# Side chains at a minibinder interface with holo-[acyl-carrier-protein] synthase

The target is holo-[acyl-carrier-protein] synthase from Peptostreptococcus, an enzyme that attaches the phosphopantetheine arm to acyl carrier protein. The site spans helices, strands and connecting loops, with hydrophobic patches set among charged side chains.

Target sequence: MDIYGIGTDIIEIERIKNSLNKNLRLLDKMFSTEELIVLKEKNYKAESVAGNFSAKEAVVKSVGTGLRGFNLKDVQILRNDLNMPIVVPVGKFRNFLKEINVVDIKITISHSKNYATATAIALKK

The binder has 64 residues and meets this surface with two helices and the loop between them.

Starting design: MTAEEQLAYIDEKLRTARARAREARRTAGDGGQFPIQRRVLAPWIRKTLRVLREEAREIREANQ

In silico complex, binder last:
Amino acid sequence: MDIYGIGTDIIEIERIKNSLNKNLRLLDKMFSTEELIVLKEKNYKAESVAGNFSAKEAVVKSVGTGLRGFNLKDVQILRNDLNMPIVVPVGKFRNFLKEINVVDIKITISHSKNYATATAIALKK
Amino acid sequence: MTAEEQLAYIDEKLRTARARAREARRTAGDGGQFPIQRRVLAPWIRKTLRVLREEAREIREANQ
Repeated sequence: MDIYGIGTDIIEIERIKNSLNKNLRLLDKMFSTEELIVLKEKNYKAESVAGNFSAKEAVVKSVGTGLRGFNLKDVQILRNDLNMPIVVPVGKFRNFLKEINVVDIKITISHSKNYATATAIALKK
Repeated sequence: MTAEEQLAYIDEKLRTARARAREARRTAGDGGQFPIQRRVLAPWIRKTLRVLREEAREIREANQ
């Protein structure tokens, strides 16, 4: 199993907070319904929202395409039984990963007071 | 947002979650790719449906 690609993203938490204050419907545009449940369990804290969004961006970068026409909501960042972030691709994004033989994407999310960051490693057979 | 608007939003989310559940079942035998993540997806969809149904129930009861 080889590394297909690596991606990272960093975002200011305050920018997320300001964007949500201006348009409360942004969560519906950014996240799938299942992801909204994850964020609800984290009380929609700005750092959690920023972390999940940063993870989606890192994942997209790790596979090197923003031009395939898939919905960012299809790049799902959920949690496993250990409450660790995991990538659960669906829809057109899942089909794309199948086409390029990416079989898993590992992620990690961190944040400080002011920043959220994520790193993604896409793995191929 | 009115109770009717809240219920309409929840109905839309329920419809989306049910559609994703059907797709997950259709792709369950798609071997080798993201097998651990697929096992996580079905429980999350079930949880999502439960939470949304409970929210709808609470809105209806508060507005009888």

All structures and outcomes here are computed, so each change in binding is a prediction rather than a measurement. Each variant is made from, and compared with, the incumbent, the best design so far.

## The charged contacts and the second helix

The first variant changes aspartate 30 to asparagine and glutamate 55 to leucine, and it underperforms badly in silico. In the incumbent, Asp30 in the loop forms salt bridges with target Arg94 and Lys98, while Glu55 on the second helix pairs with target Lys40. Both edits remove a negative charge facing a positive one, and the variant cannot be placed reliably on the target. Their separate costs are unknown.

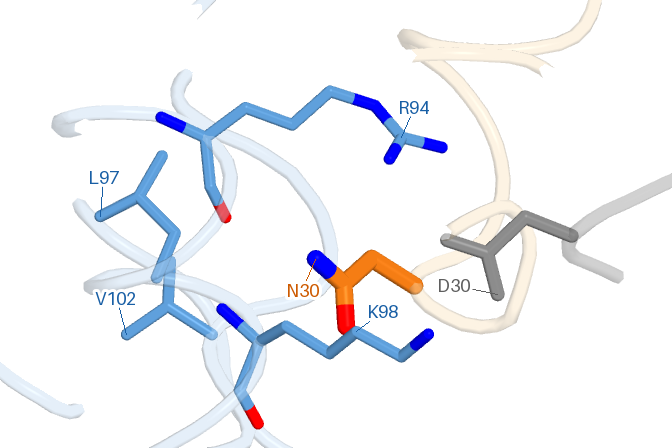
Aspartate 30 to asparagine is overlaid on the earlier design's pose, with the old side chain gray, the new one orange, and target Arg94, Leu97, Lys98 and Val102 blue. Each close-up shows one of several predicted models, with close polar atoms joined by dashes; only those that persist from model to model count as bonds in the text.

Changing arginine 20 to methionine and leucine 41 to aspartate also underperforms by a wide margin. Arg20, on the first helix, forms a salt bridge with target Glu34, and Leu41, on the second, rests against target Val88. The variant has no dependable binding geometry. Burying a carboxylate against valine is plausibly costly, though this pair alone cannot assign the blame.

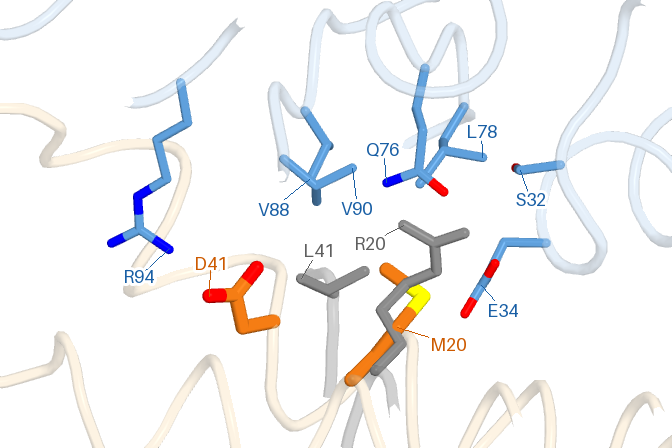
Arginine 20 to methionine and leucine 41 to aspartate are shown with target residues including Glu34, Val88 and Val90.

Glutamine 37 to arginine, on the second helix, underperforms in silico. Gln37 touches target Val88 and hydrogen bonds to target Asp104. Arginine keeps the Val88 contact but bonds instead to the backbone of target Pro89 and lies against target Arg94. Repulsion between the arginines, along with the lost Asp104 bond, may explain the decline.

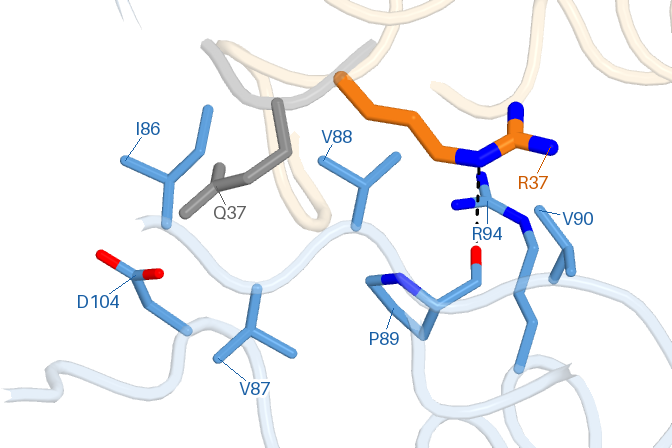
Glutamine 37 to arginine is shown with target residues including Val88, Pro89, Arg94 and Asp104.

With isoleucine 45 to leucine and lysine 47 to serine, both on the second helix, the design greatly underperforms. Ile45 lies against target Glu34, and Lys47 forms a salt bridge with target Glu41. Leucine shifts a branch point, while serine gives up both reach and charge. The modelled complex is too uncertain to show their new contacts.

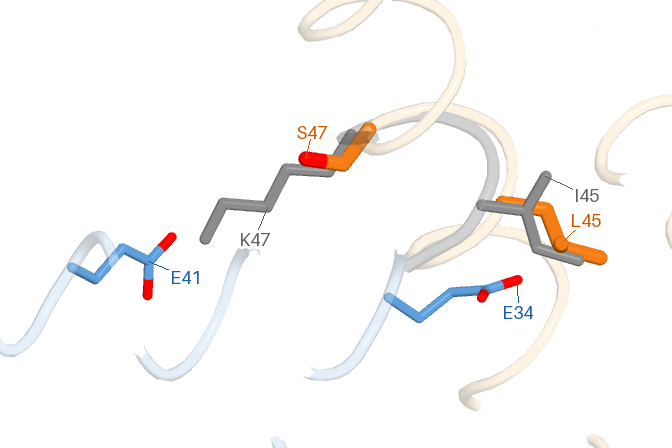
Isoleucine 45 to leucine and lysine 47 to serine appear with target Glu34 and Glu41.

## The loop and the face opposite target Glu34 and Ile37

Phenylalanine 34 to tyrosine performs about level with the incumbent, which stays. From the loop, Phe34 nestles among target Pro89, Leu97 and Val102 through Ile105, and its backbone hydrogen bonds to that of Val103. Tyrosine adds only a hydroxyl, yet keeps no consistent target contact. The contacts do not explain why this costs so little.

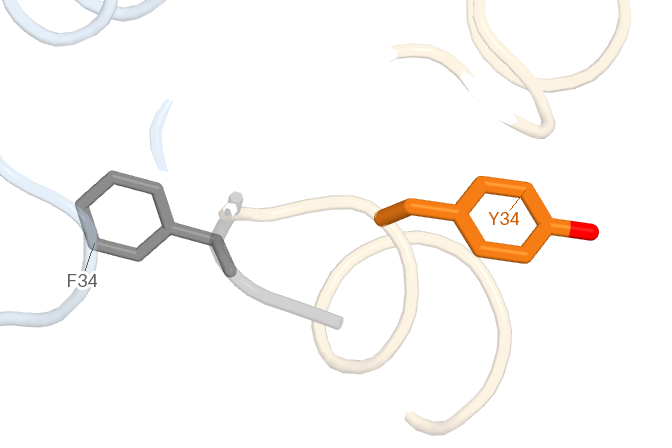
Phenylalanine 34 to tyrosine is shown with the old binder overlaid on the new pose and no target residue near enough to draw.

Threonine 48 to leucine underperforms severely in silico. Thr48, on the second helix, sits against target Thr33 and Ile37, whereas the leucine variant finds no reliable placement. Where helices approach closely, a larger side chain can hold them apart, so crowding is a reasonable inference.

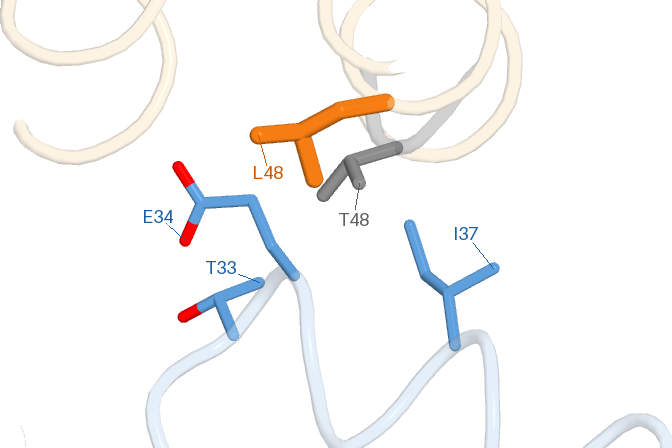
Threonine 48 to leucine appears with target Thr33, Glu34 and Ile37.

On its own, lysine 47 to serine underperforms by a large margin. Serine cannot replace the salt bridge to target Glu41, and the binder's position again becomes uncertain. This edit is enough to account for the earlier paired loss, which leaves the effect of leucine at binder position 45 unresolved.

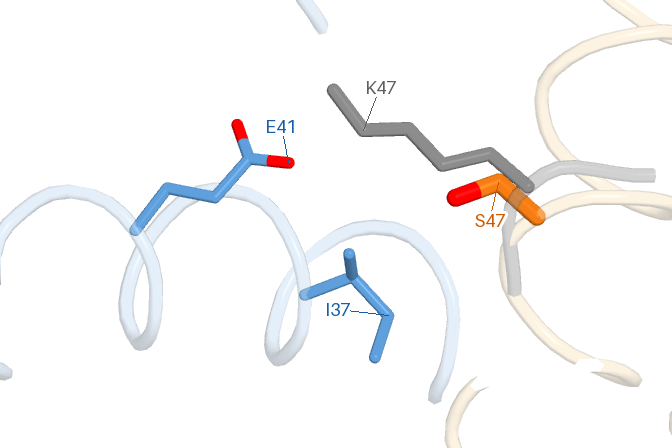
Lysine 47 to serine appears with target Ile37 and Glu41.

The variant carrying isoleucine 45 to tyrosine underperforms in silico. A long aromatic side chain replaces the compact one that meets target Glu34. The ring may fit poorly there, but no trustworthy arrangement is available to confirm it.

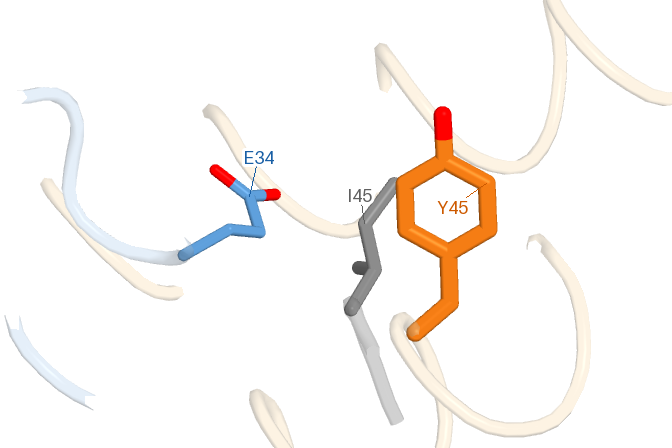
Isoleucine 45 to tyrosine is shown beside target Glu34.

Arginine 20 to methionine, taken alone, outperforms in silico and becomes the incumbent. The salt bridge to target Glu34 gives way to packing against Glu34 and Val90. Elsewhere, binder Thr16 gains a hydrogen bond to target Thr33, and binder Lys47 settles against target Glu41. A flexible, nonpolar side chain seems to suit this partly hydrophobic spot better than a charge. The result also points to aspartate at position 41 as the harmful member of the earlier pair.

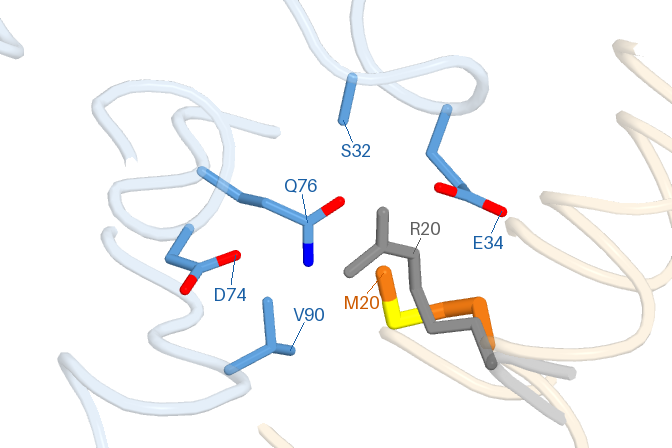
Arginine 20 to methionine is shown with target residues including Glu34, Gln76 and Val90.

Adding proline 43 to arginine and threonine 48 to alanine gives a variant that far outperforms the incumbent, and both edits carry forward with Met20. Pro43 has no consistent target contact, and Arg43 only grazes target Arg79, Asn80 and Asp81. Ala48 keeps the contact with target Ile37 but leaves Thr33. Removing proline may regularize the second helix, and alanine may allow a closer approach, consistent with leucine's poor showing at 48. Neither edit can be credited separately.

The surrounding interface shifts too. Binder Lys13 now reaches target Leu36, and binder Leu41 reaches target Glu34. In the loop, Phe34 gains target Arg94 but loses Asp104, Ile105 and its backbone bond to Val103.

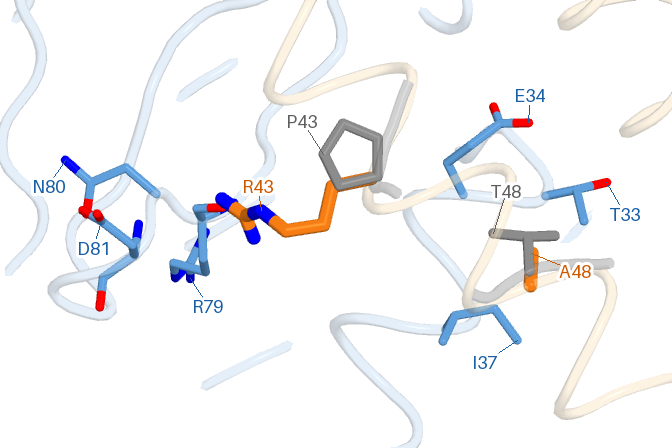
Threonine 48 to alanine and proline 43 to arginine appear with target Thr33, Glu34, Ile37, Arg79, Asn80 and Asp81.

## The first helix and the contacts along the target's strands

Glutamate 23 to valine with valine 40 to histidine underperforms heavily in silico. Glu23, on the first helix, hydrogen bonds to the backbone of target Gly91. Val40, on the second, fits against target Leu78, Asn80 and Ile86. A valine side chain cannot make that bond, and histidine brings a larger, polar ring to a mostly hydrophobic patch. Either could explain why the variant lacks a well-defined placement.

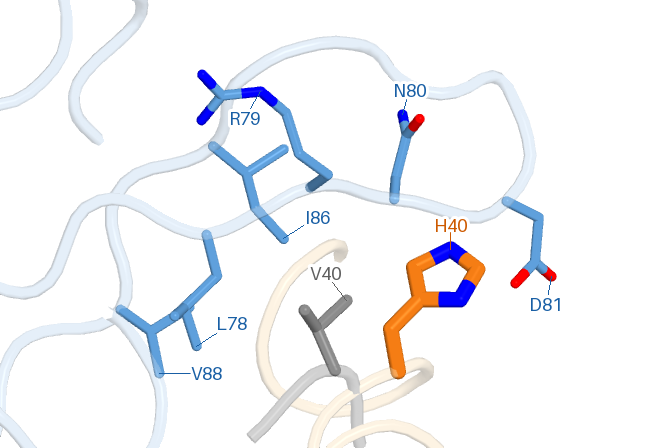
Valine 40 to histidine is shown with target residues including Leu78, Asn80 and Ile86.

The pairing of glutamate 23 to methionine and glutamate 55 to glycine likewise underperforms greatly. It removes the groups that bond to target Gly91 and Lys40, and glycine tends to loosen a helix. The predicted complex is unreliable, and these effects cannot be separated.

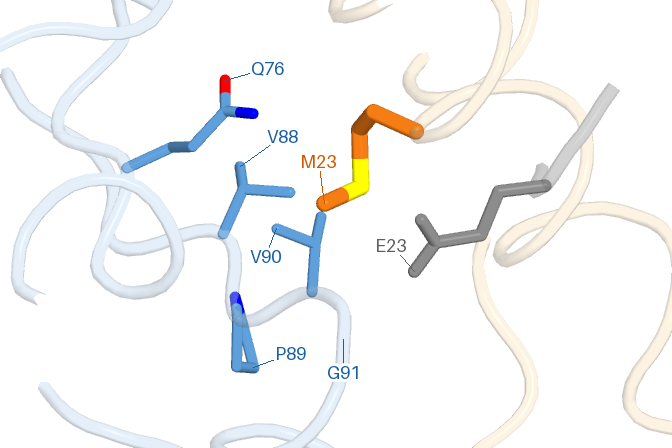
Glutamate 23 to methionine is overlaid on the earlier design's pose, near target residues including Pro89, Val90 and Gly91.

Threonine 16 to glutamate, on the first helix, underperforms sharply in silico. Both side chains hydrogen bond to target Thr33, although binder Lys13 loses its contact with target Leu36. Glutamate adds length and charge, but so small a change in contacts does not explain so large a decline.

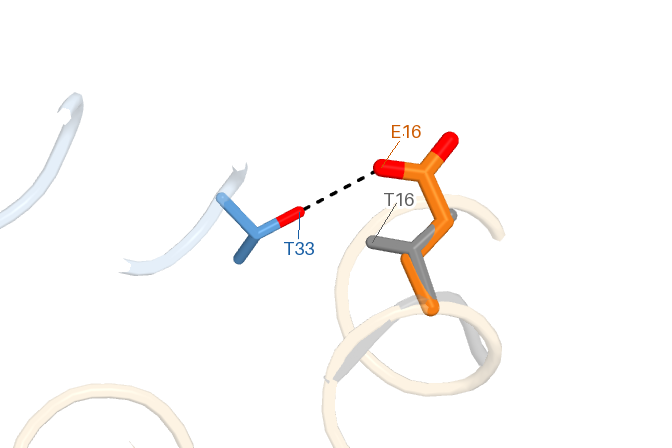
Threonine 16 to glutamate is shown beside target Thr33.

A variant combining glutamate 23 to proline and valine 40 to isoleucine underperforms. Pro23 loses the bond to target Gly91, while Ile40 keeps target Asn80 and Ile86 but not Leu78. Binder Thr27 also stops packing against target Arg94, as does binder Trp44 against target Arg79. Proline may distort the first helix, or the extra bulk at 40 may displace the second.

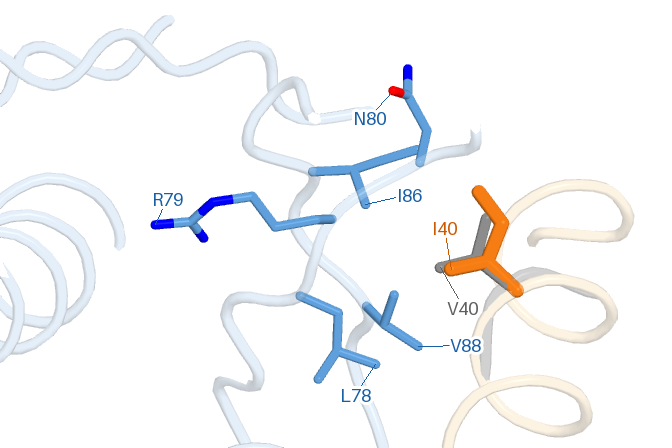
Valine 40 to isoleucine appears with target Leu78, Arg79, Asn80, Ile86 and Val88.

Threonine 16 to glutamate together with arginine 53 to leucine underperforms by a wide margin. Arg53, on the second helix, has no regular partner on the target, and the variant's placement is too doubtful to tell whether Glu16 keeps the bond to target Thr33. Since Glu16 alone already fares so poorly, little can be learned about Leu53.

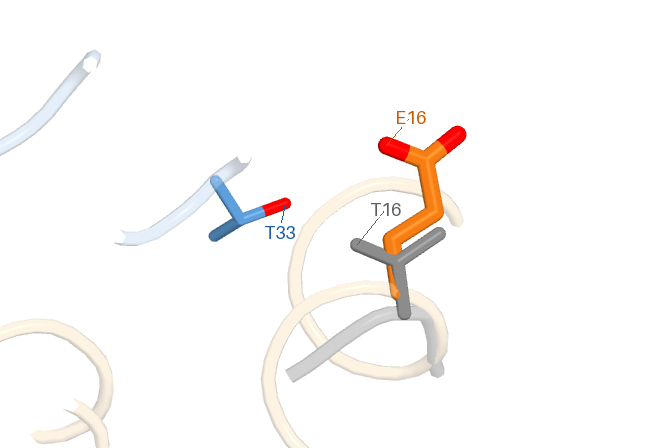
Threonine 16 to glutamate is overlaid on the earlier design's pose beside target Thr33.

Threonine 16 to glutamate together with phenylalanine 34 to threonine outperforms in silico, and both edits are kept. Glu16 retains the bond to target Thr33. Where Phe34 meets target Pro89, Arg94, Leu97 and Val103, the smaller Thr34 touches Asp104. The loop gains hydrogen bonds involving backbone atoms, linking binder Asp30, Gly31 and Gln33 to target Lys98, Arg94 and Pro89, respectively. In exchange, Gln33 leaves target Lys98, and binder Gln37 and Val40 leave target Ile86.

Only Thr34 distinguishes this variant from the one with Glu16 alone, so it makes the difference in this setting. Removing the ring may let the loop settle into a new arrangement. Whether Glu16 helps alongside it is untested.

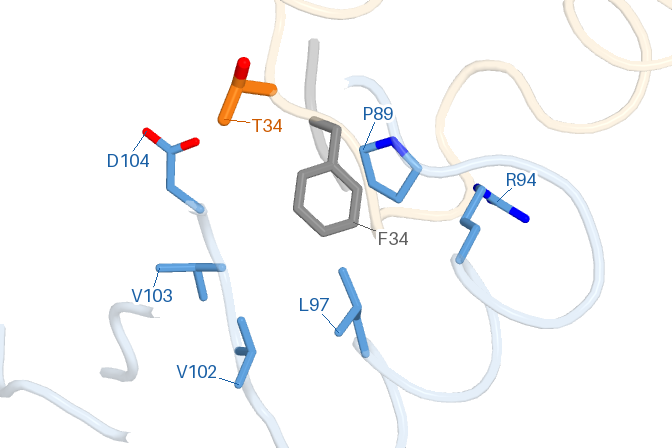
Phenylalanine 34 to threonine is shown with target residues including Pro89, Arg94, Leu97, Val103 and Asp104.

## The whole interface

This last variant is the best overall and far outperforms the start in silico, with a confidently modelled interface. It differs from the start at Glu16, Met20, Thr34, Arg43 and Ala48.

Final design: MTAEEQLAYIDEKLREARAMAREARRTAGDGGQTPIQRRVLARWIRKALRVLREEAREIREANQ

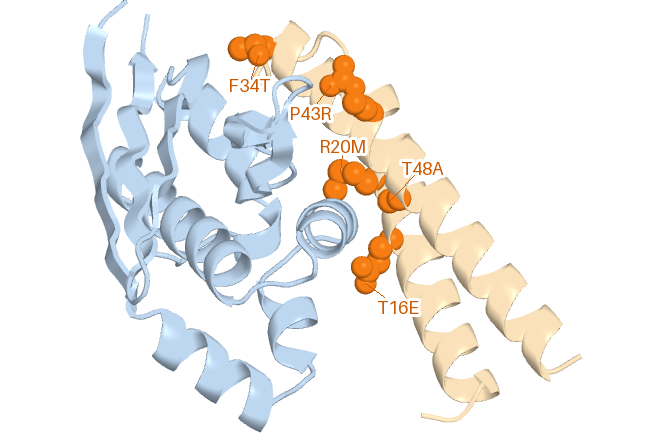
The final complex shows the target in pale blue and the binder in pale orange, with side chains that differ from the start as orange spheres.

The predictions favor a second helix with a closely fitted nonpolar face. Binder Val40 and Leu41 cover target Leu78 and Val88, Ile45 meets target Glu34, and a small residue at 48 faces target Ile37. Binder Trp44 lies at the center of this face, though it is never varied. The face is flanked by complementary charges, most clearly binder Lys47 opposite target Glu41. Binder Glu23, Asp30 and Glu55 also appear worth keeping, but that evidence comes only from paired edits.

On the first helix, the predictions prefer methionine to arginine at 20. In the loop, position 34 need not be aromatic, and threonine there accompanies new backbone hydrogen bonds. Predicted binding suffers with added bulk at 45 or 48, a negative charge at 41, arginine at 37 beside target Arg94, serine at 47, and glutamate at 16 without threonine at 34.